# Designing a minibinder for a bacterial cupin domain-containing protein

Target, a bacterial cupin domain-containing protein: MTGAIVEFKPGARTAWHSHPLGQTLIVTEGVGWTQVEGEPIVEFQAGDILLCPADKKHWHGATPTQGMTHVAVQEALDGKNVTWMEKVTDAQYLIGPPNG

Starting binder, 89 residues: GRTYRIYAPAESERLARRIRNAIVNVVKNNPGKSPDELRKLISKAIDRIDSGPTIIEIEWYEGGKPKEIDVDIGLSPDYDMVEATVVLN

Computed backbone of the complex, before any changes:
């Protein structure tokens, strides 16, 4: 198991990626966005806990206007805890969460 | 002591070195600070670099290297990233 404190400045987000054994995000500051491939972007905030299922392609980050900080906890499989994929483009990111 | 790995994306080698130097300066000038205190100081230093939308990750794990500060630059296959490994003892 590994852990991290991760701060995203406004507009920052990860590449698309997956975790072979899943990942838990404990949001400690700010407001962020996350998306599983094929699903709409979801907004979250400080105090939320996100459970990212194993082997789902996703990304997460801050919003364009607010930073976000979280703790991440995941387990490694054969020394690997993440598979990085392509960058999330501005066009994909700026879709944002659906209204309402 | 703990070993910390700090990641910050950089889109050029020049930017990566500036971020690395900022991290090194903060760690050296602030002995005894907690990881979250160091994160906040590093975050402030990086804001002055105009690096755009930056991610600061401090990863911890058991063990440590004998050096007080051990900082390496690593690059990801998809874009330039700074990886700094810092041992706080």
């Amino acid at each position: 198991m590994t852990g991290a404190i991760v701060e995203f400045k406004p507009g920052a987000r990860t590449a698309w990626h997956s975790h072979p054994l899943g990942q838990t995000l404990i949001v400690t500051e700010g407001v962020g966005w996350t998306q599983v491939e094929g699903e709409p972007i979801v907004e979250f905030q400080a105090g939320d806990i996100l459970l990212c299922p194993a082997d789902k392609k996703h990304w997460h980050g801050a919003t364009p206007t607010q930073g976000m900080t979280h703790v991440a906890v995941q387990e490694a499989l054969d020394g690997k805890n993440v598979t990085w994929m392509e960058k999330v483009t501005d066009a994909q990111y700026l879709i944002g969460p659906p209204n309402g | 002591g703990r070993t910390y790995r700090i990641y910050a994306p950089a889109e050029s080698e020049r930017l990566a070195r500036r971020i690395r130097n900022a991290i090194v300066n903060v760690v050296k000038n602030n002995p005894g600070k907690s990881p979250d205190e160091l994160r906040k100081l590093i975050s402030k230093a990086i804001d002055r670099i105009d690096s755009g939308p930056t991610i600061i990750e401090i990863e911890w794990y058991e063990g440590g290297k004998p050096k007080e500060i051990d900082v390496d630059i690593g690059l990801s296959p998809d874009y330039d990233m700074v990886e700094a490994t810092v041992v706080l003892n």

The site centres on a strand near the target's N terminus. The binder's first strand pairs with it, making backbone hydrogen bonds from Thr54, Ile56, Ile58 and Trp60 to target Lys9, Glu7, Ile5 and Gly3, respectively. From the binder's second helix, Arg39, Ser43 and Asp47 reach charged side chains on the target.

All structures and binding changes here come from computer predictions, not measurements. Each trial mutates the parent, the best design so far.

## The first strand and the loops

Q: Binder loop residues Gly64 and Lys67 have no lasting contact with the target. What does G64R/K67D do?

A: Predicted binding is much stronger, and this design becomes the parent. Neither new residue engages the target, although binder Tyr61 now rests against target Thr2. The effect may be indirect, through the loop's shape, and cannot be assigned to either mutation alone.

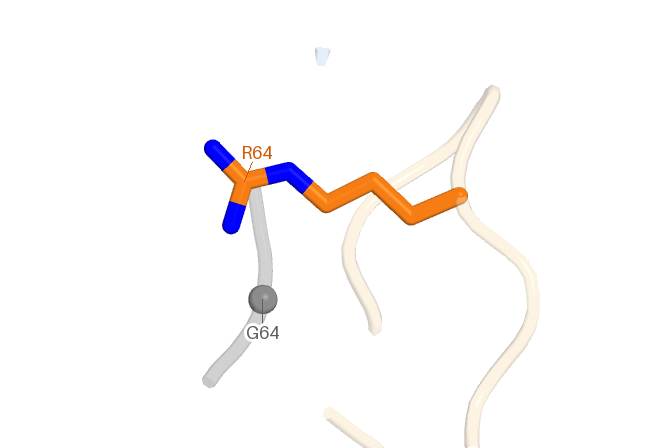
G64R, with the old binder overlaid on the new pose and no target residue near enough to draw; close-ups show old side chains gray, new ones orange and target residues blue. Only one of the repeated predictions is pictured each time, with dashes for its possible hydrogen bonds; some don't hold up in repeat predictions, and the text doesn't count them.

Q: Binder Pro53, just before the first strand, lies against target Gly11 and Ala12. How does P53A fare?

A: It comes out far behind in the prediction. Ala53 only grazes target Lys9, and binder Ser43 loses its backbone hydrogen bond to that lysine. The proline ring probably supplies both packing and stiffness.

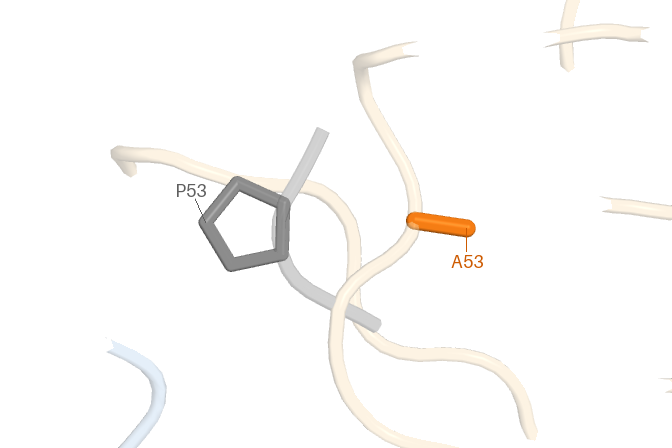
P53A, with the old binder overlaid on the new pose and no target residue in range.

Q: Binder Glu57, in the first strand, touches target Val6, while binder Met81, in the third, touches target Ala12. What follows from E57I/M81Y?

A: The design ranks much lower. Ile57 still meets Val6, but Tyr81 has no stable contact. Losing the methionine's packing may matter, though the mutations are not separated here.

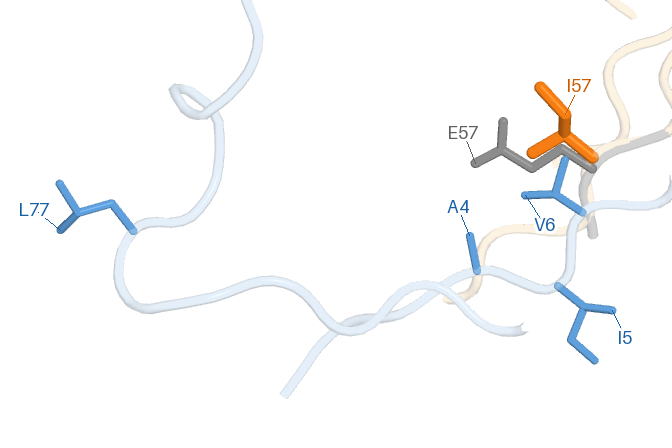
E57I with target Ala4, Ile5, Val6 and Leu77.

Q: Binder loop residue Glu62 brushes target Met1. What about E62D?

A: Predicted binding is much weaker. Asp62 keeps the charge but has no persistent contact, while binder Glu57 picks up target Ala4. Such small shifts hardly explain so large a drop.

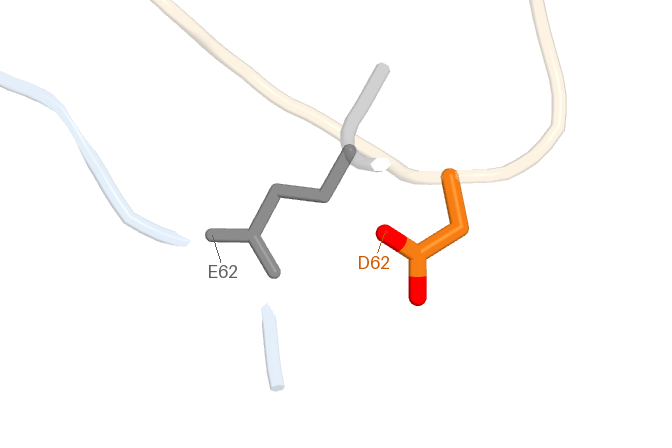
E62D, with the old binder overlaid on the new pose and no target residue in range.

Q: Binder Glu59, in the first strand, lightly touches target Gly3 and Ala4. How does E59D compare?

A: It ranks far below the parent. Asp59 keeps those light contacts, but binder Arg39 leaves target Thr69 and binder Tyr61 leaves target Thr2. Aspartate generally suits strands less well than glutamate, which may unsettle the pairing.

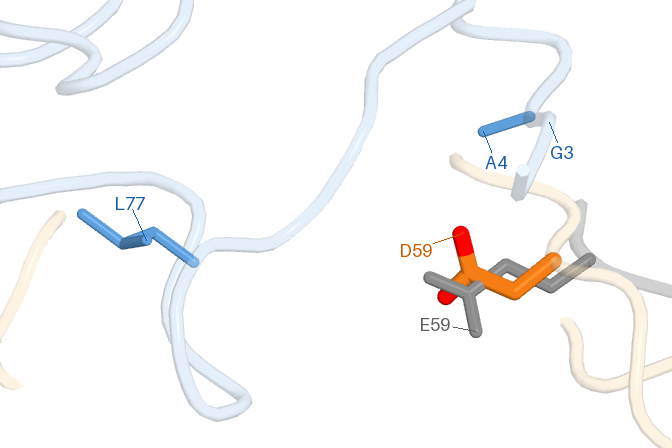
E59D with target Gly3, Ala4 and Leu77.

Q: Binder Glu62 skims target Met1, and binder Ser76, in the second strand, has no regular partner on the target. What does E62D/S76L do?

A: The prediction puts it far behind. Neither new residue holds the target, and binder Arg39 loses target Thr69. Since E62D alone also falls far, the leucine's effect is unclear.

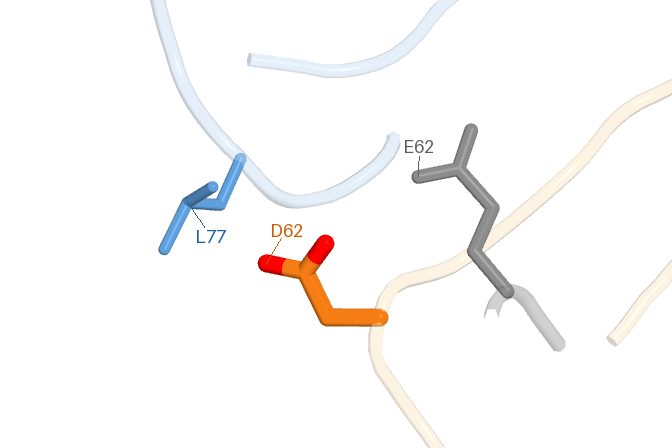
E62D with target Leu77, the old binder overlaid on the new pose.

Q: Binder Tyr7 sits in a loop without sustained target contact. What happens with Y7S?

A: The design comes out ahead in the prediction and becomes the parent, carrying G64R/K67D with it. The small, polar Ser7 does not engage the target either, so the contacts leave this gain unexplained.

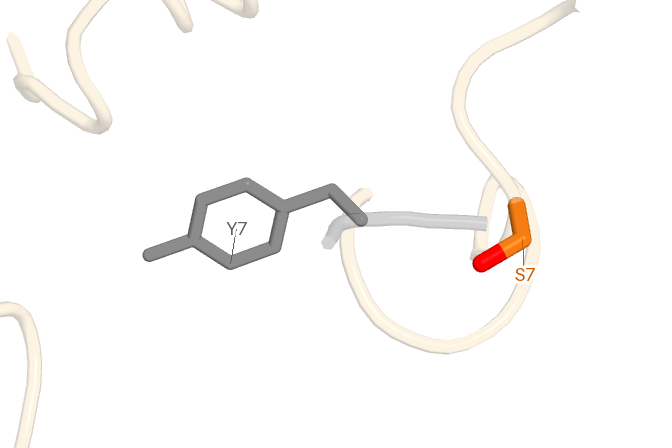
Y7S, with the old binder overlaid on the new pose and no target residue in range.

Q: In this parent, binder Glu57 touches target Val6, and binder Glu62 has no lasting contact. How does E57I/E62D fare?

A: It ranks about level, and the parent stays. Ile57 keeps Val6, while Asp62 packs against target Thr2 and makes a backbone hydrogen bond to it. Both mutations appeared in designs that fell far behind the previous parent, so their effects may depend on context.

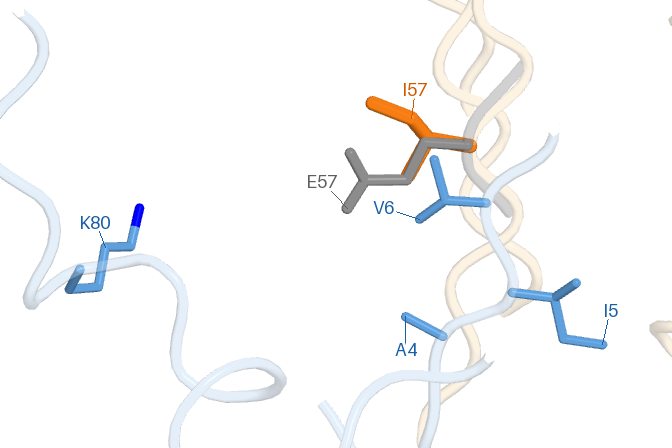
E57I with target Ala4, Ile5, Val6 and Lys80.

Q: Binder Thr54 pairs backbones with target Lys9 and packs against it, while binder Glu62 stays free. What does T54V/E62D bring?

A: Predicted binding is weaker. Val54 keeps the Lys9 contacts, and Asp62 hydrogen-bonds to target Met1. Binder Ser76 reaches target Ala12 and Arg13, and binder Pro77 also meets Arg13, but binder Arg39 and Met81 lose target Thr69 and Ala12, respectively. The new contacts apparently do not repay the losses.

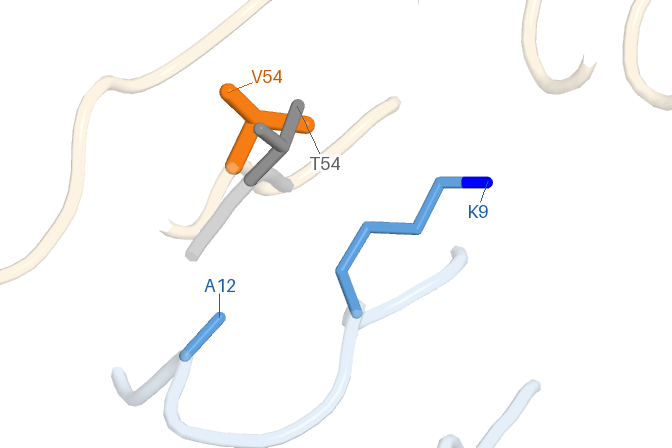
T54V with target Lys9 and Ala12.

Q: T54V/D80N changes the same threonine beside target Lys9 and neutralizes binder Asp80, a third-strand residue without stable target contact. Where does it rank?

A: It ranks lower. Val54 holds Lys9, and Asn80 stays free. Binder Ser76 again gains target Ala12 and Arg13 as binder Arg39 and Met81 lose the same packing, which points toward the shared T54V.

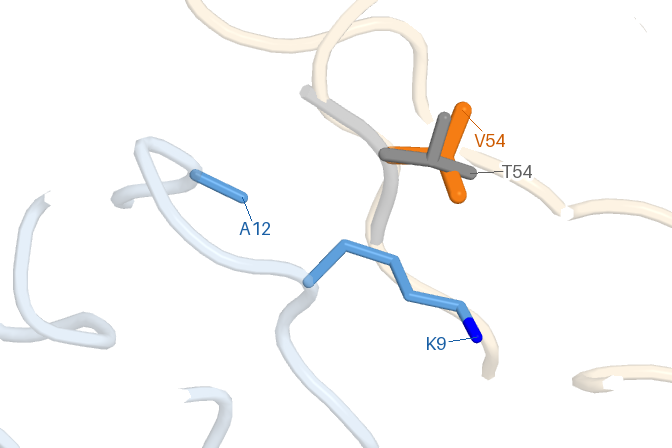
T54V beside target Lys9 and Ala12.

## The helices and the adjoining strand

Q: In the binder's second helix, Pro35 grazes target Ile5 and Asp36 packs against it. What does P35A/D36S do?

A: Predicted binding is far weaker. Both new residues only brush Ile5, and binder Arg39, Thr54 and Met81 lose their packing with target Thr69, Lys9 and Ala12, respectively. The original pair may help seat the helix, though their separate roles are unknown.

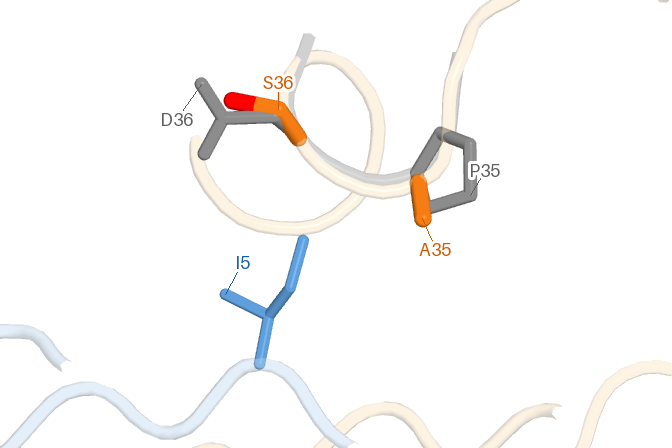
P35A/D36S with target Ile5.

Q: Binder Asn25, in the first helix, has no regular target contact, while binder Thr54 lies against target Lys9. How does N25D/T54V compare?

A: It comes out behind in the prediction. Asp25 finds no partner and Val54 keeps Lys9. Binder Ser76 and Pro77 gain contacts while Arg39 and Met81 lose packing, again suggesting an effect of the valine.

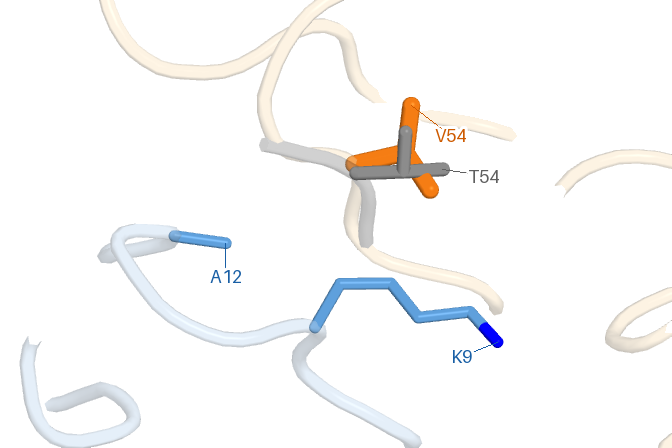
T54V with target Lys9 and Ala12.

Q: Binder Ser43, in the second helix, hydrogen-bonds to target Glu7 and Lys9, and binder Tyr61 brushes target Met1 and Thr2. What about S43G/Y61Q?

A: The design ranks lower. Gly43 retains only the backbone bond to Lys9, and Gln61 just grazes Met1. Losing the serine hydroxyl is a plausible cause, and glycine can loosen a helix, but Y61Q may contribute.

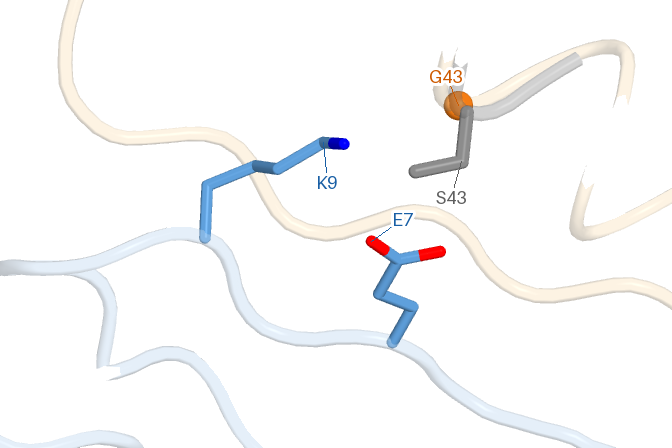
S43G with target Glu7 and Lys9.

Q: Binder Arg39 forms salt bridges with target Glu7 and Glu29 and lies against target Ile5, Glu7 and Thr69. What does R39F do?

A: It falls far behind in the prediction. Phe39 still touches Ile5 and Glu7, but the salt bridges and the Thr69 contact vanish, and binder Asp36 and Met81 lose their packing. A neutral ring probably cannot replace a positive charge at this acidic patch.

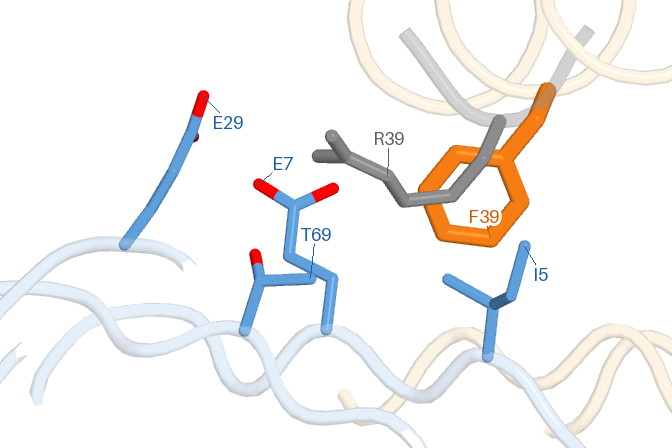
R39F with target Ile5, Glu7, Glu29 and Thr69.

## Either end of the first strand

Q: Binder Glu62 makes no persistent target contact in the current parent. How does E62D alone fare here?

A: Predicted binding is weaker. Asp62 is also unengaged, while binder Arg39 and Met81 lose target Thr69 and Ala12. An indirect shift in the pose is possible, but the local contacts give no reason.

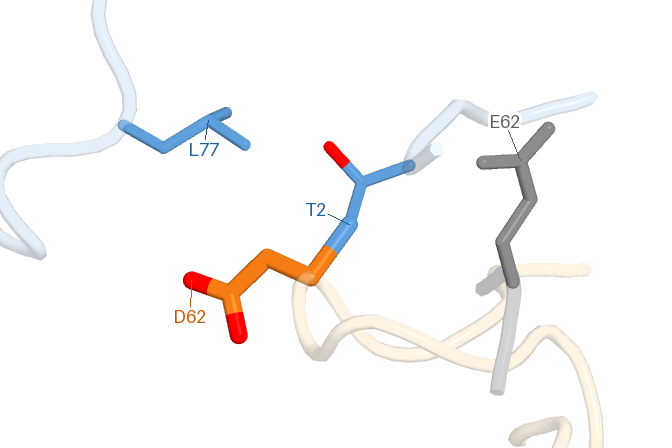
E62D with target Thr2 and Leu77, the old binder overlaid on the new pose.

Q: T54V swaps a hydroxyl for a methyl group where the binder meets target Lys9. What does it do alone?

A: It ranks lower. Val54 keeps the Lys9 contacts, and the familiar exchange returns: binder Ser76 and Pro77 gain contacts around target Ala12 and Arg13, while binder Arg39 and Met81 lose packing. T54V is thus enough to produce that shift, suggesting that the hydroxyl favors the parent's arrangement.

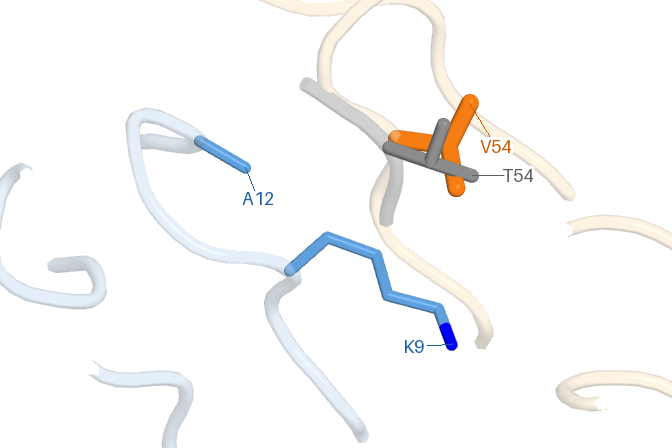
T54V beside target Lys9 and Ala12.

## The whole interface

The best design carries Y7S/G64R/K67D. It ranks far higher than the start, and its interface is predicted with confidence.

Final binder: GRTYRISAPAESERLARRIRNAIVNVVKNNPGKSPDELRKLISKAIDRIDSGPTIIEIEWYEGRKPDEIDVDIGLSPDYDMVEATVVLN

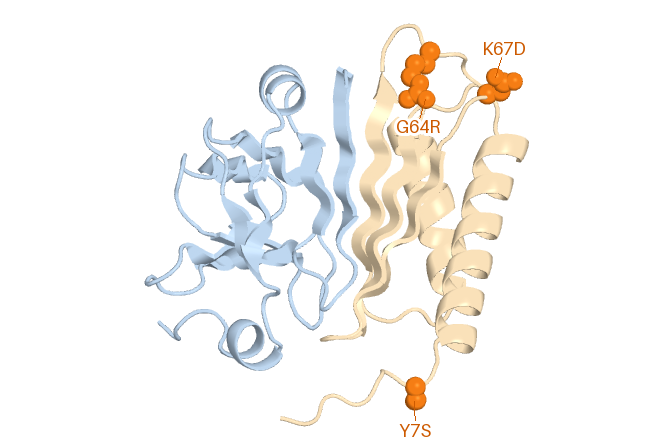
The final complex, with the target pale blue, the binder pale orange and the side chains that differ from the start as orange spheres.

The predictions favor a binder strand that pairs with the target from Gly3 to Lys9. Binder Ile55, Ile56, Ile58 and Trp60 provide backbone bonds or nonpolar packing, though none is varied here. Beside the target's Lys9 to Ala12 loop, the binder does better with rigid Pro53 than with alanine, and with polar Thr54 than with valine.

On the binder's second helix, the favored pattern is positive Arg39 for target Glu7 and Glu29, a Ser43 hydroxyl for target Glu7 and Lys9, negative Asp47 for Lys9, and Asp36 against target Ile5. Of these, only Arg39 is tested alone. Further out, binder Met81 covers target Ala12, and binder Ser76, Asp78 and Tyr79 meet target Lys87.

The predictions disfavor an aromatic ring in place of binder Arg39, shortening binder Glu59 or, in most settings, Glu62, and giving up the packing of Arg39 and Met81 for new contacts elsewhere. They favor keeping the interface intact and exploring binder loops outside it, where every retained mutation lies.